Interviewer: The target is TLP18.3, Psb32 and MOLO-1 founding protein of phosphatase, from Nakamurella panacisegetis.

Target sequence: MSGPAHGSEKAGPAEVVHKLACSAGRVDNPPAPIASGATLPDMHPPNASQAMEIPLRTGAELLERVSSLVGRAITARQVWVMFLDRQRRQMPVLIPIGDTPPRPRADMIGGLMNMISRVLDQQAPGGSAVLALERWGPSRATRSDQVWTDALIDGAERAGVELAGLFLVTSDDIRSALGSELS

Starting nanobody, numbered sequentially: QVQLQQSGGGLVQAGGSLRLSCAASGRTSSIISFGWFRQAPGKEREFVGGILWEGGSTTYADSVRGRFTISRDDAKATVYLQMNSLKPEDTAVYYCATRVLVSSGGLQVLEIIWGQGTQVTVSS

Backbone model:
Amino acid sequence: MSGPAHGSEKAGPAEVVHKLACSAGRVDNPPAPIASGATLPDMHPPNASQAMEIPLRTGAELLERVSSLVGRAITARQVWVMFLDRQRRQMPVLIPIGDTPPRPRADMIGGLMNMISRVLDQQAPGGSAVLALERWGPSRATRSDQVWTDALIDGAERAGVELAGLFLVTSDDIRSALGSELS
Amino acid sequence: QVQLQQSGGGLVQAGGSLRLSCAASGRTSSIISFGWFRQAPGKEREFVGGILWEGGSTTYADSVRGRFTISRDDAKATVYLQMNSLKPEDTAVYYCATRVLVSSGGLQVLEIIWGQGTQVTVSS
Repeated sequence: MSGPAHGSEKAGPAEVVHKLACSAGRVDNPPAPIASGATLPDMHPPNASQAMEIPLRTGAELLERVSSLVGRAITARQVWVMFLDRQRRQMPVLIPIGDTPPRPRADMIGGLMNMISRVLDQQAPGGSAVLALERWGPSRATRSDQVWTDALIDGAERAGVELAGLFLVTSDDIRSALGSELS
Repeated sequence: QVQLQQSGGGLVQAGGSLRLSCAASGRTSSIISFGWFRQAPGKEREFVGGILWEGGSTTYADSVRGRFTISRDDAKATVYLQMNSLKPEDTAVYYCATRVLVSSGGLQVLEIIWGQGTQVTVSS
């Protein structure tokens, strides 16, 4: 039941990250580790092994990757967590953070950032996080979206977590929430 | 590949209750979450509530909080919407949707699969 069928190999990075997130108590029964794909020349999603080798250096590259991984909103509010290593290669894990009220509580943000910091320290030293805030509704940012994105940015700064990206995922589109704000 | 089959709708008087079911088949190990939506005639589809498959964390729209409850049966890959204290305003076609992990060329992505819809009518 445990481990791969092809011999005695160590748990992969996604499995280790998933276990660390669960033990930190910040993820309500997260799903099994999710492998990410590689970028292909056209619109095709890349293979998982190729994706983990291709650095995601620009906001446009990150947006495209998040769009292919998350899609469009089907929940009222959920935060998704992804990780990049020091070379900005995506780790093959996608962690849902549920139970996200319209206004974040400081202890929720602190706990989330502590979990992210531990994962990065143990599995991707010098790495960064990519966050997506999913919520059902039209693309225009709400007050709640602004409060959430500000809290995530401030929380990351306080915890020393580098945010490589922060995205708002709505029913209509996905777009960056870093830098220019959602005003 | 995942398919959804809904059941359980019908006609009920105000104040009554109904339980909707949404059963997934196919590659159900790929299911990440379910959402319930509804659409009344002439209105846009609106979110009712959702559940993360692992852990069972739920979220509800304000208009149904306290009256509707989402639950699941892991073995049957089925999610339920228990609707209590029904009002005429709850009259709509109810849809379930699931977000699933799909591998395409080795890349895992999340896709949304919609159920066929079921009519709920609440008479005054």

Designer: All structures and binding effects here are computed, and none has been tested experimentally.

Interviewer: Is the nanobody a worse binder with Gly35 to Ser in CDR1 and Gly55 to Phe in CDR2?

Designer: Yes, it is predicted to bind worse. The glycines only graze target Ile74 and Asp28, respectively, and the mutant has no reliable placement. Either larger residue might crowd its surroundings. The starting design remains our template, the best so far.

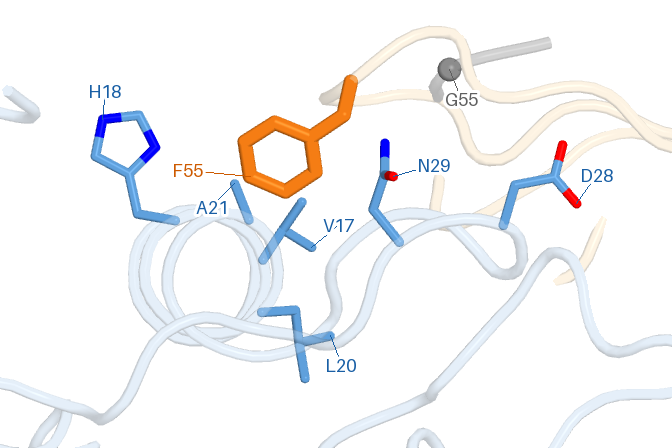
Gly55 to Phe near target Asp28 and Asn29, with old side chains gray, new ones orange and target residues blue. These views use one predicted model apiece and draw its polar contacts as dashes; the text follows the consensus of the predictions, so the two can differ.

Interviewer: Does Leu52 to Tyr in CDR2 disrupt association?

Designer: No, predicted association improves. Leucine rests against target Gln78. Tyrosine keeps that contact, reaches target Thr75, Gly98 and Asp99, and hydrogen-bonds to the Arg77 backbone. Its broad ring and polar tip probably suit this partly polar patch. This becomes the template.

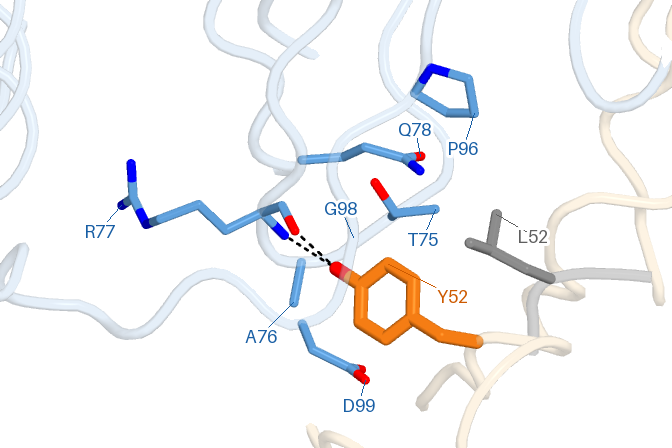
Leu52 to Tyr beside target Arg77, Gln78 and Asp99.

Interviewer: What's the verdict on Ser33 to Thr in CDR1 with Leu110 to Ala in CDR3?

Designer: Highly beneficial, by prediction. Residue 33 stays in light contact. Ala110 retains the backbone bond to target Leu69 and contact with Trp80, trading Val70 and Leu94 for Arg26 and Val27. Binder Gln108 gains a backbone bond to target Pro92. The smaller alanine may let CDR3 settle better, but the mutations share the credit. Both enter the template.

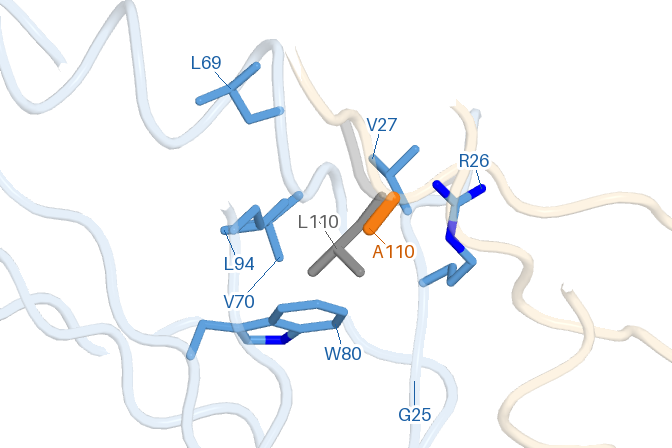
Leu110 to Ala among target Val27, Leu69 and Trp80.

Interviewer: With Ile32 to Tyr in CDR1 and Ile112 to Met in CDR3, do we lose affinity?

Designer: Yes, predicted affinity falls sharply. Tyr32 hydrogen-bonds to target Gln78 but leaves Ala24, Gly25 and Arg26. Met112 keeps target Ile74 but loses Val27 and Asp28. Framework contacts with target Trp136 and Pro31 also drop away. Either mutation could be responsible, and neither is kept.

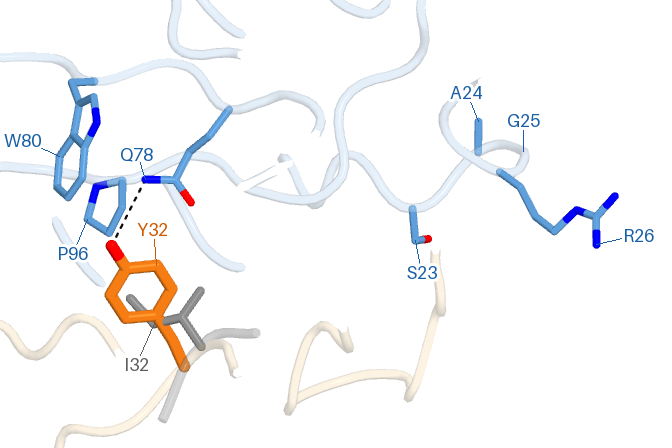
Ile32 to Tyr near target Gln78 and Pro96.

Interviewer: Up, down or flat: binding after Thr33 to Ala and Tyr52 to Leu?

Designer: Far down, in the prediction. Ala33 loses threonine's light contacts. Leu52 holds only target Gly98 and cannot make tyrosine's hydrogen bond to the Arg77 backbone. That fits tyrosine's earlier advantage, though alanine may contribute too. The template stands.

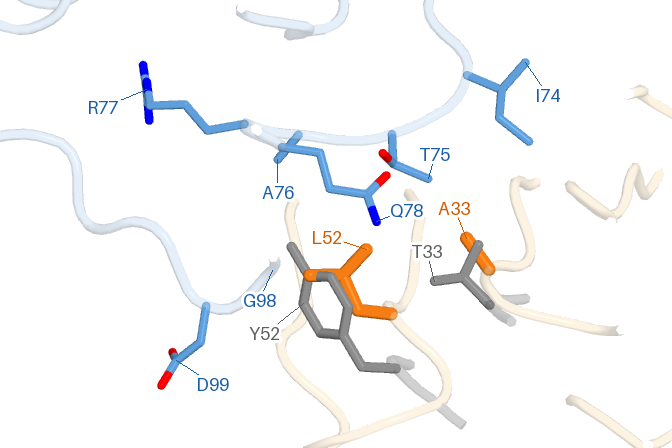
Tyr52 to Leu and Thr33 to Ala near target Thr75, Arg77 and Gly98.

Interviewer: Will the target be bound less tightly after Val102 to Tyr and Leu107 to Phe in CDR3?

Designer: No, about equally tightly, as modeled. Neither residue at 102 engages the target consistently. Phe107 retains target Ala48 and Pro92, loses Leu69, and adds Ala51, Met52, Gln90 and Met91. This largely hydrophobic patch seems to accept a ring without rewarding it. Neither is kept.

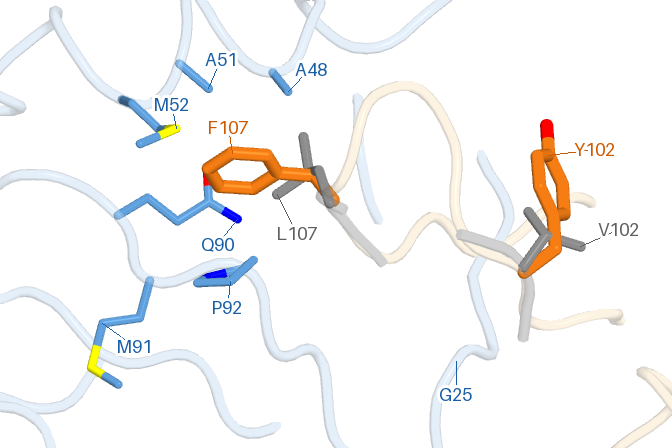
Leu107 to Phe and Val102 to Tyr, with target Ala48, Met52 and Pro92.

Interviewer: Is the binder worse than the template after Gly55 to Ser?

Designer: No, it is predicted to bind better. Glycine has no lasting contact here, while serine brushes target Asp99 as the binder repositions. So faint a contact hardly explains the gain; serine might also steady the loop. It joins the template.

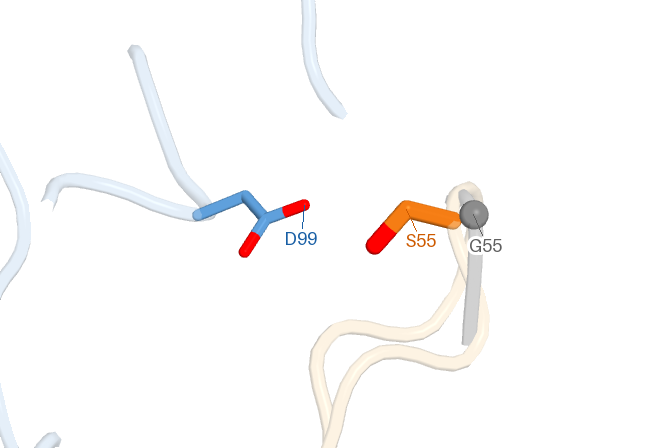
Gly55 to Ser near target Asp99, with the old binder overlaid on the new pose.

Interviewer: Does Ser57 to Thr in CDR2 disrupt association?

Designer: No, predicted association is essentially unaffected. Both residues carry a hydroxyl and hydrogen-bond to target Asp99, so the extra methyl apparently adds little. Serine stays.

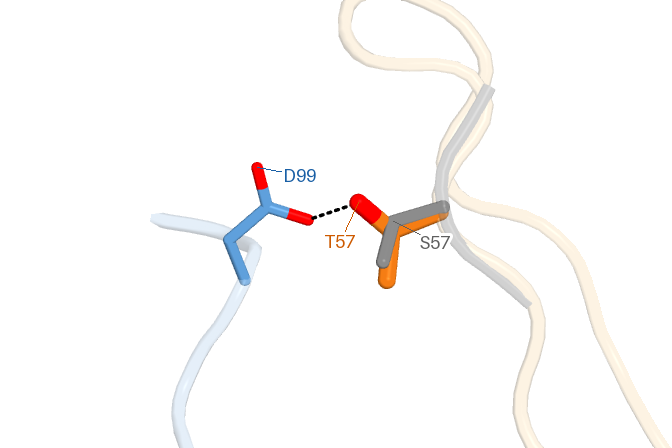
Ser57 to Thr beside target Asp99, with the old binder overlaid on the new pose.

Interviewer: And the verdict on Ile112 to Met alone?

Designer: Strongly detrimental, by prediction. Both residues lie against target Ile74, but the binder moves and its Arg99 stops packing against target Val70. Branched isoleucine may brace this region better than flexible methionine. This mutation could also account for the earlier loss alongside Tyr32. Isoleucine stays.

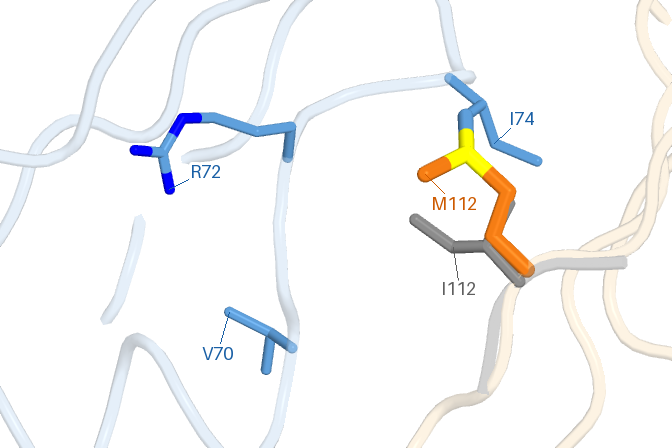
Ile112 to Met near target Val70, Arg72 and Ile74.

Interviewer: If we make Arg99 to Thr and Gly105 to Asn in CDR3, do we lose affinity?

Designer: Yes, predicted affinity drops steeply, and no dependable pose emerges. Binder Arg99 forms a salt bridge with target Glu134, hydrogen-bonds to the Val70 and Arg72 backbones, and lies against Ile74 and Trp80. Short, uncharged threonine is unlikely to replace that. Gly105 only skims the target around Ala48, but its mutation may matter too. Neither is kept.

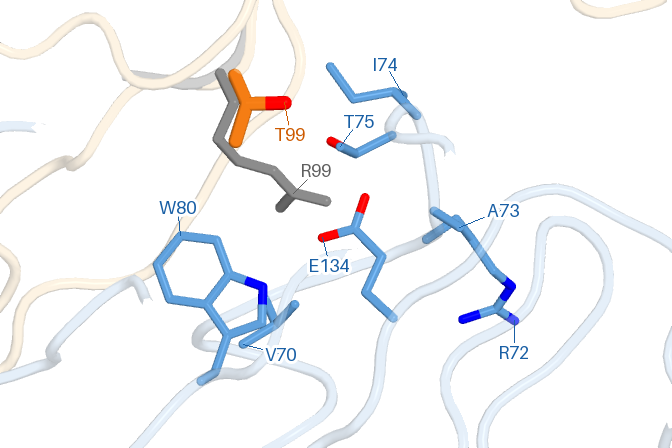
Arg99 to Thr near target Val70, Arg72 and Glu134, with the variant overlaid on the earlier pose.

Interviewer: Is binding up, down or flat after Ile32 to Tyr with Leu107 to Met?

Designer: Predicted binding is far down. Tyr32 hydrogen-bonds to target Gln78 and the Gly98 backbone, but abandons Trp80 and Pro96. Met107 keeps target Leu69 and Pro92, exchanging Ala48 and Met52 for Pro46, Asn47 and Gln90. Lost hydrophobic packing may outweigh the new bonds, though Tyr32 is never tried alone. The template stands.

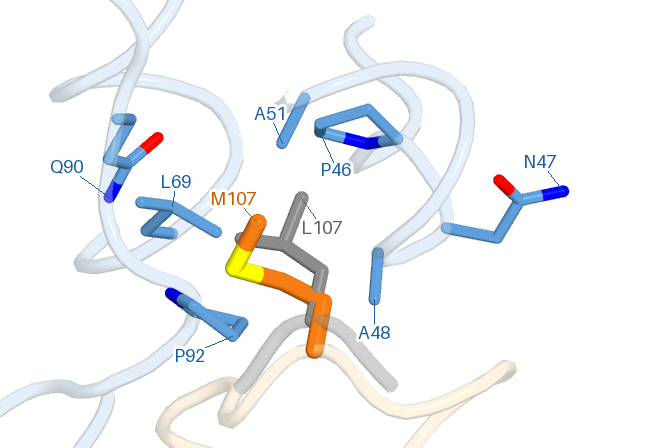
Leu107 to Met among target Ala48, Leu69 and Pro92.

Interviewer: Will the target be held less tightly after Ile31 to Thr in CDR1?

Designer: No, the predicted hold is about the same. Ile31 hydrogen-bonds through its backbone to target Asn29, while threonine makes no persistent contact, suggesting that bond is dispensable. Isoleucine stays.

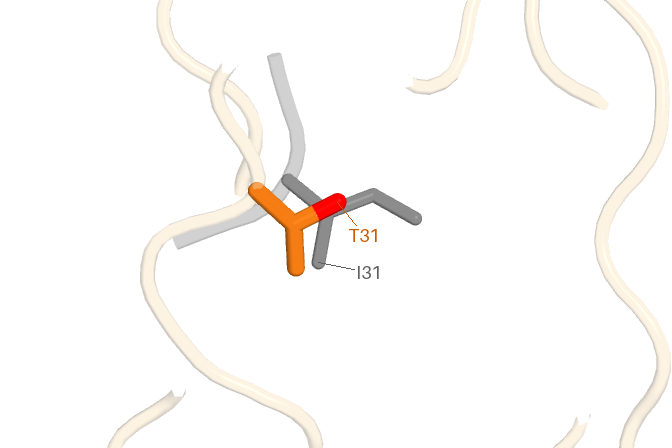
Ile31 to Thr, with the old binder overlaid on the new pose and no target residue close enough to draw.

Interviewer: Is it a worse binder with Ser103 to Phe in CDR3?

Designer: No, it is expected to bind about the same. Serine just grazes target Ile34, and the ring finds no stable partner. We keep serine.

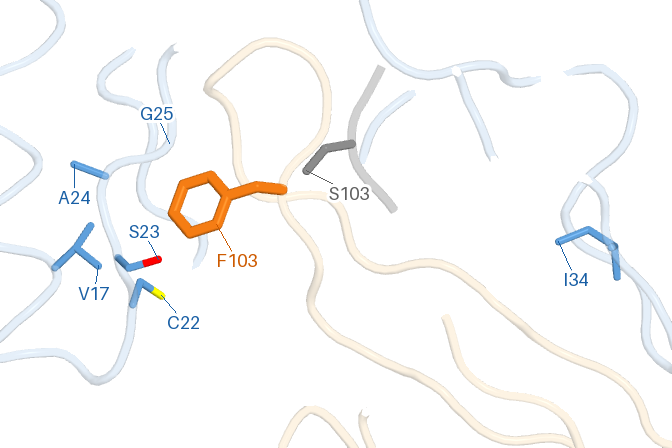
Ser103 to Phe with target Ala24, Gly25 and Ile34.

Interviewer: Does Thr59 to Arg in CDR2 disrupt association?

Designer: No, modeled association is much the same. Arginine preserves contact with target Ala76, adding a salt bridge to Asp99 and a hydrogen bond to the Thr100 backbone. The cost of shedding water and fixing a long side chain may cancel those gains. Threonine stays.

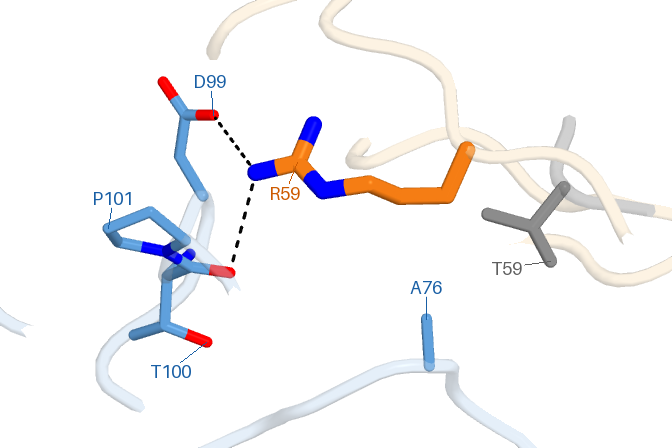
Thr59 to Arg beside target Ala76, Asp99 and Thr100.

Interviewer: Your verdict on Glu54 to Asp in CDR2?

Designer: Neutral, by prediction. The shorter acid loses glutamate's contact with target Asn29, which seems to matter little. The template is unchanged.

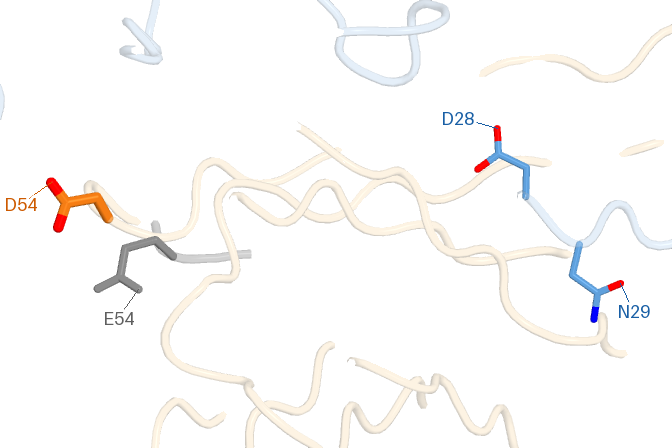
Glu54 to Asp near target Asp28 and Asn29.

Interviewer: Which design is best overall?

Designer: The one carrying Ser33 to Thr, Leu52 to Tyr, Gly55 to Ser and Leu110 to Ala. It is predicted to bind far better than the start, with a confidently modeled interface.

Final sequence: QVQLQQSGGGLVQAGGSLRLSCAASGRTSSIITFGWFRQAPGKEREFVGGIYWESGSTTYADSVRGRFTISRDDAKATVYLQMNSLKPEDTAVYYCATRVLVSSGGLQVAEIIWGQGTQVTVSS

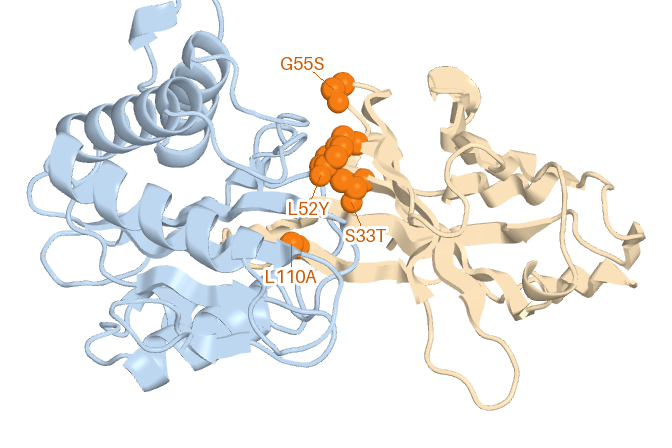
The final complex, with target pale blue, binder pale orange and side chains differing from the start as orange spheres.

Interviewer: What does this target want from a binder?

Designer: The predictions favor hydrophobic cover around target Ile74, Trp80 and Trp136, supplied by binder Ile32, Ile112 and framework Phe37 and Phe47. CDR3 offers Arg99 to target Glu134, a sizable hydrophobe at 107, and backbone bonds from 108 and 110 to target Pro92 and Leu69. Small Ala110 is favored together with Thr33. In CDR2, tyrosine suits 52, serine suits 55, and a hydroxyl at 57 meets target Asp99.

They disfavor Met112 and, less certainly because these come in pairs, Tyr32, Phe55 and replacing Arg99. The mutations tried at 31, 54, 59 and 103 change little, and extra contacts alone do not ensure better predicted binding.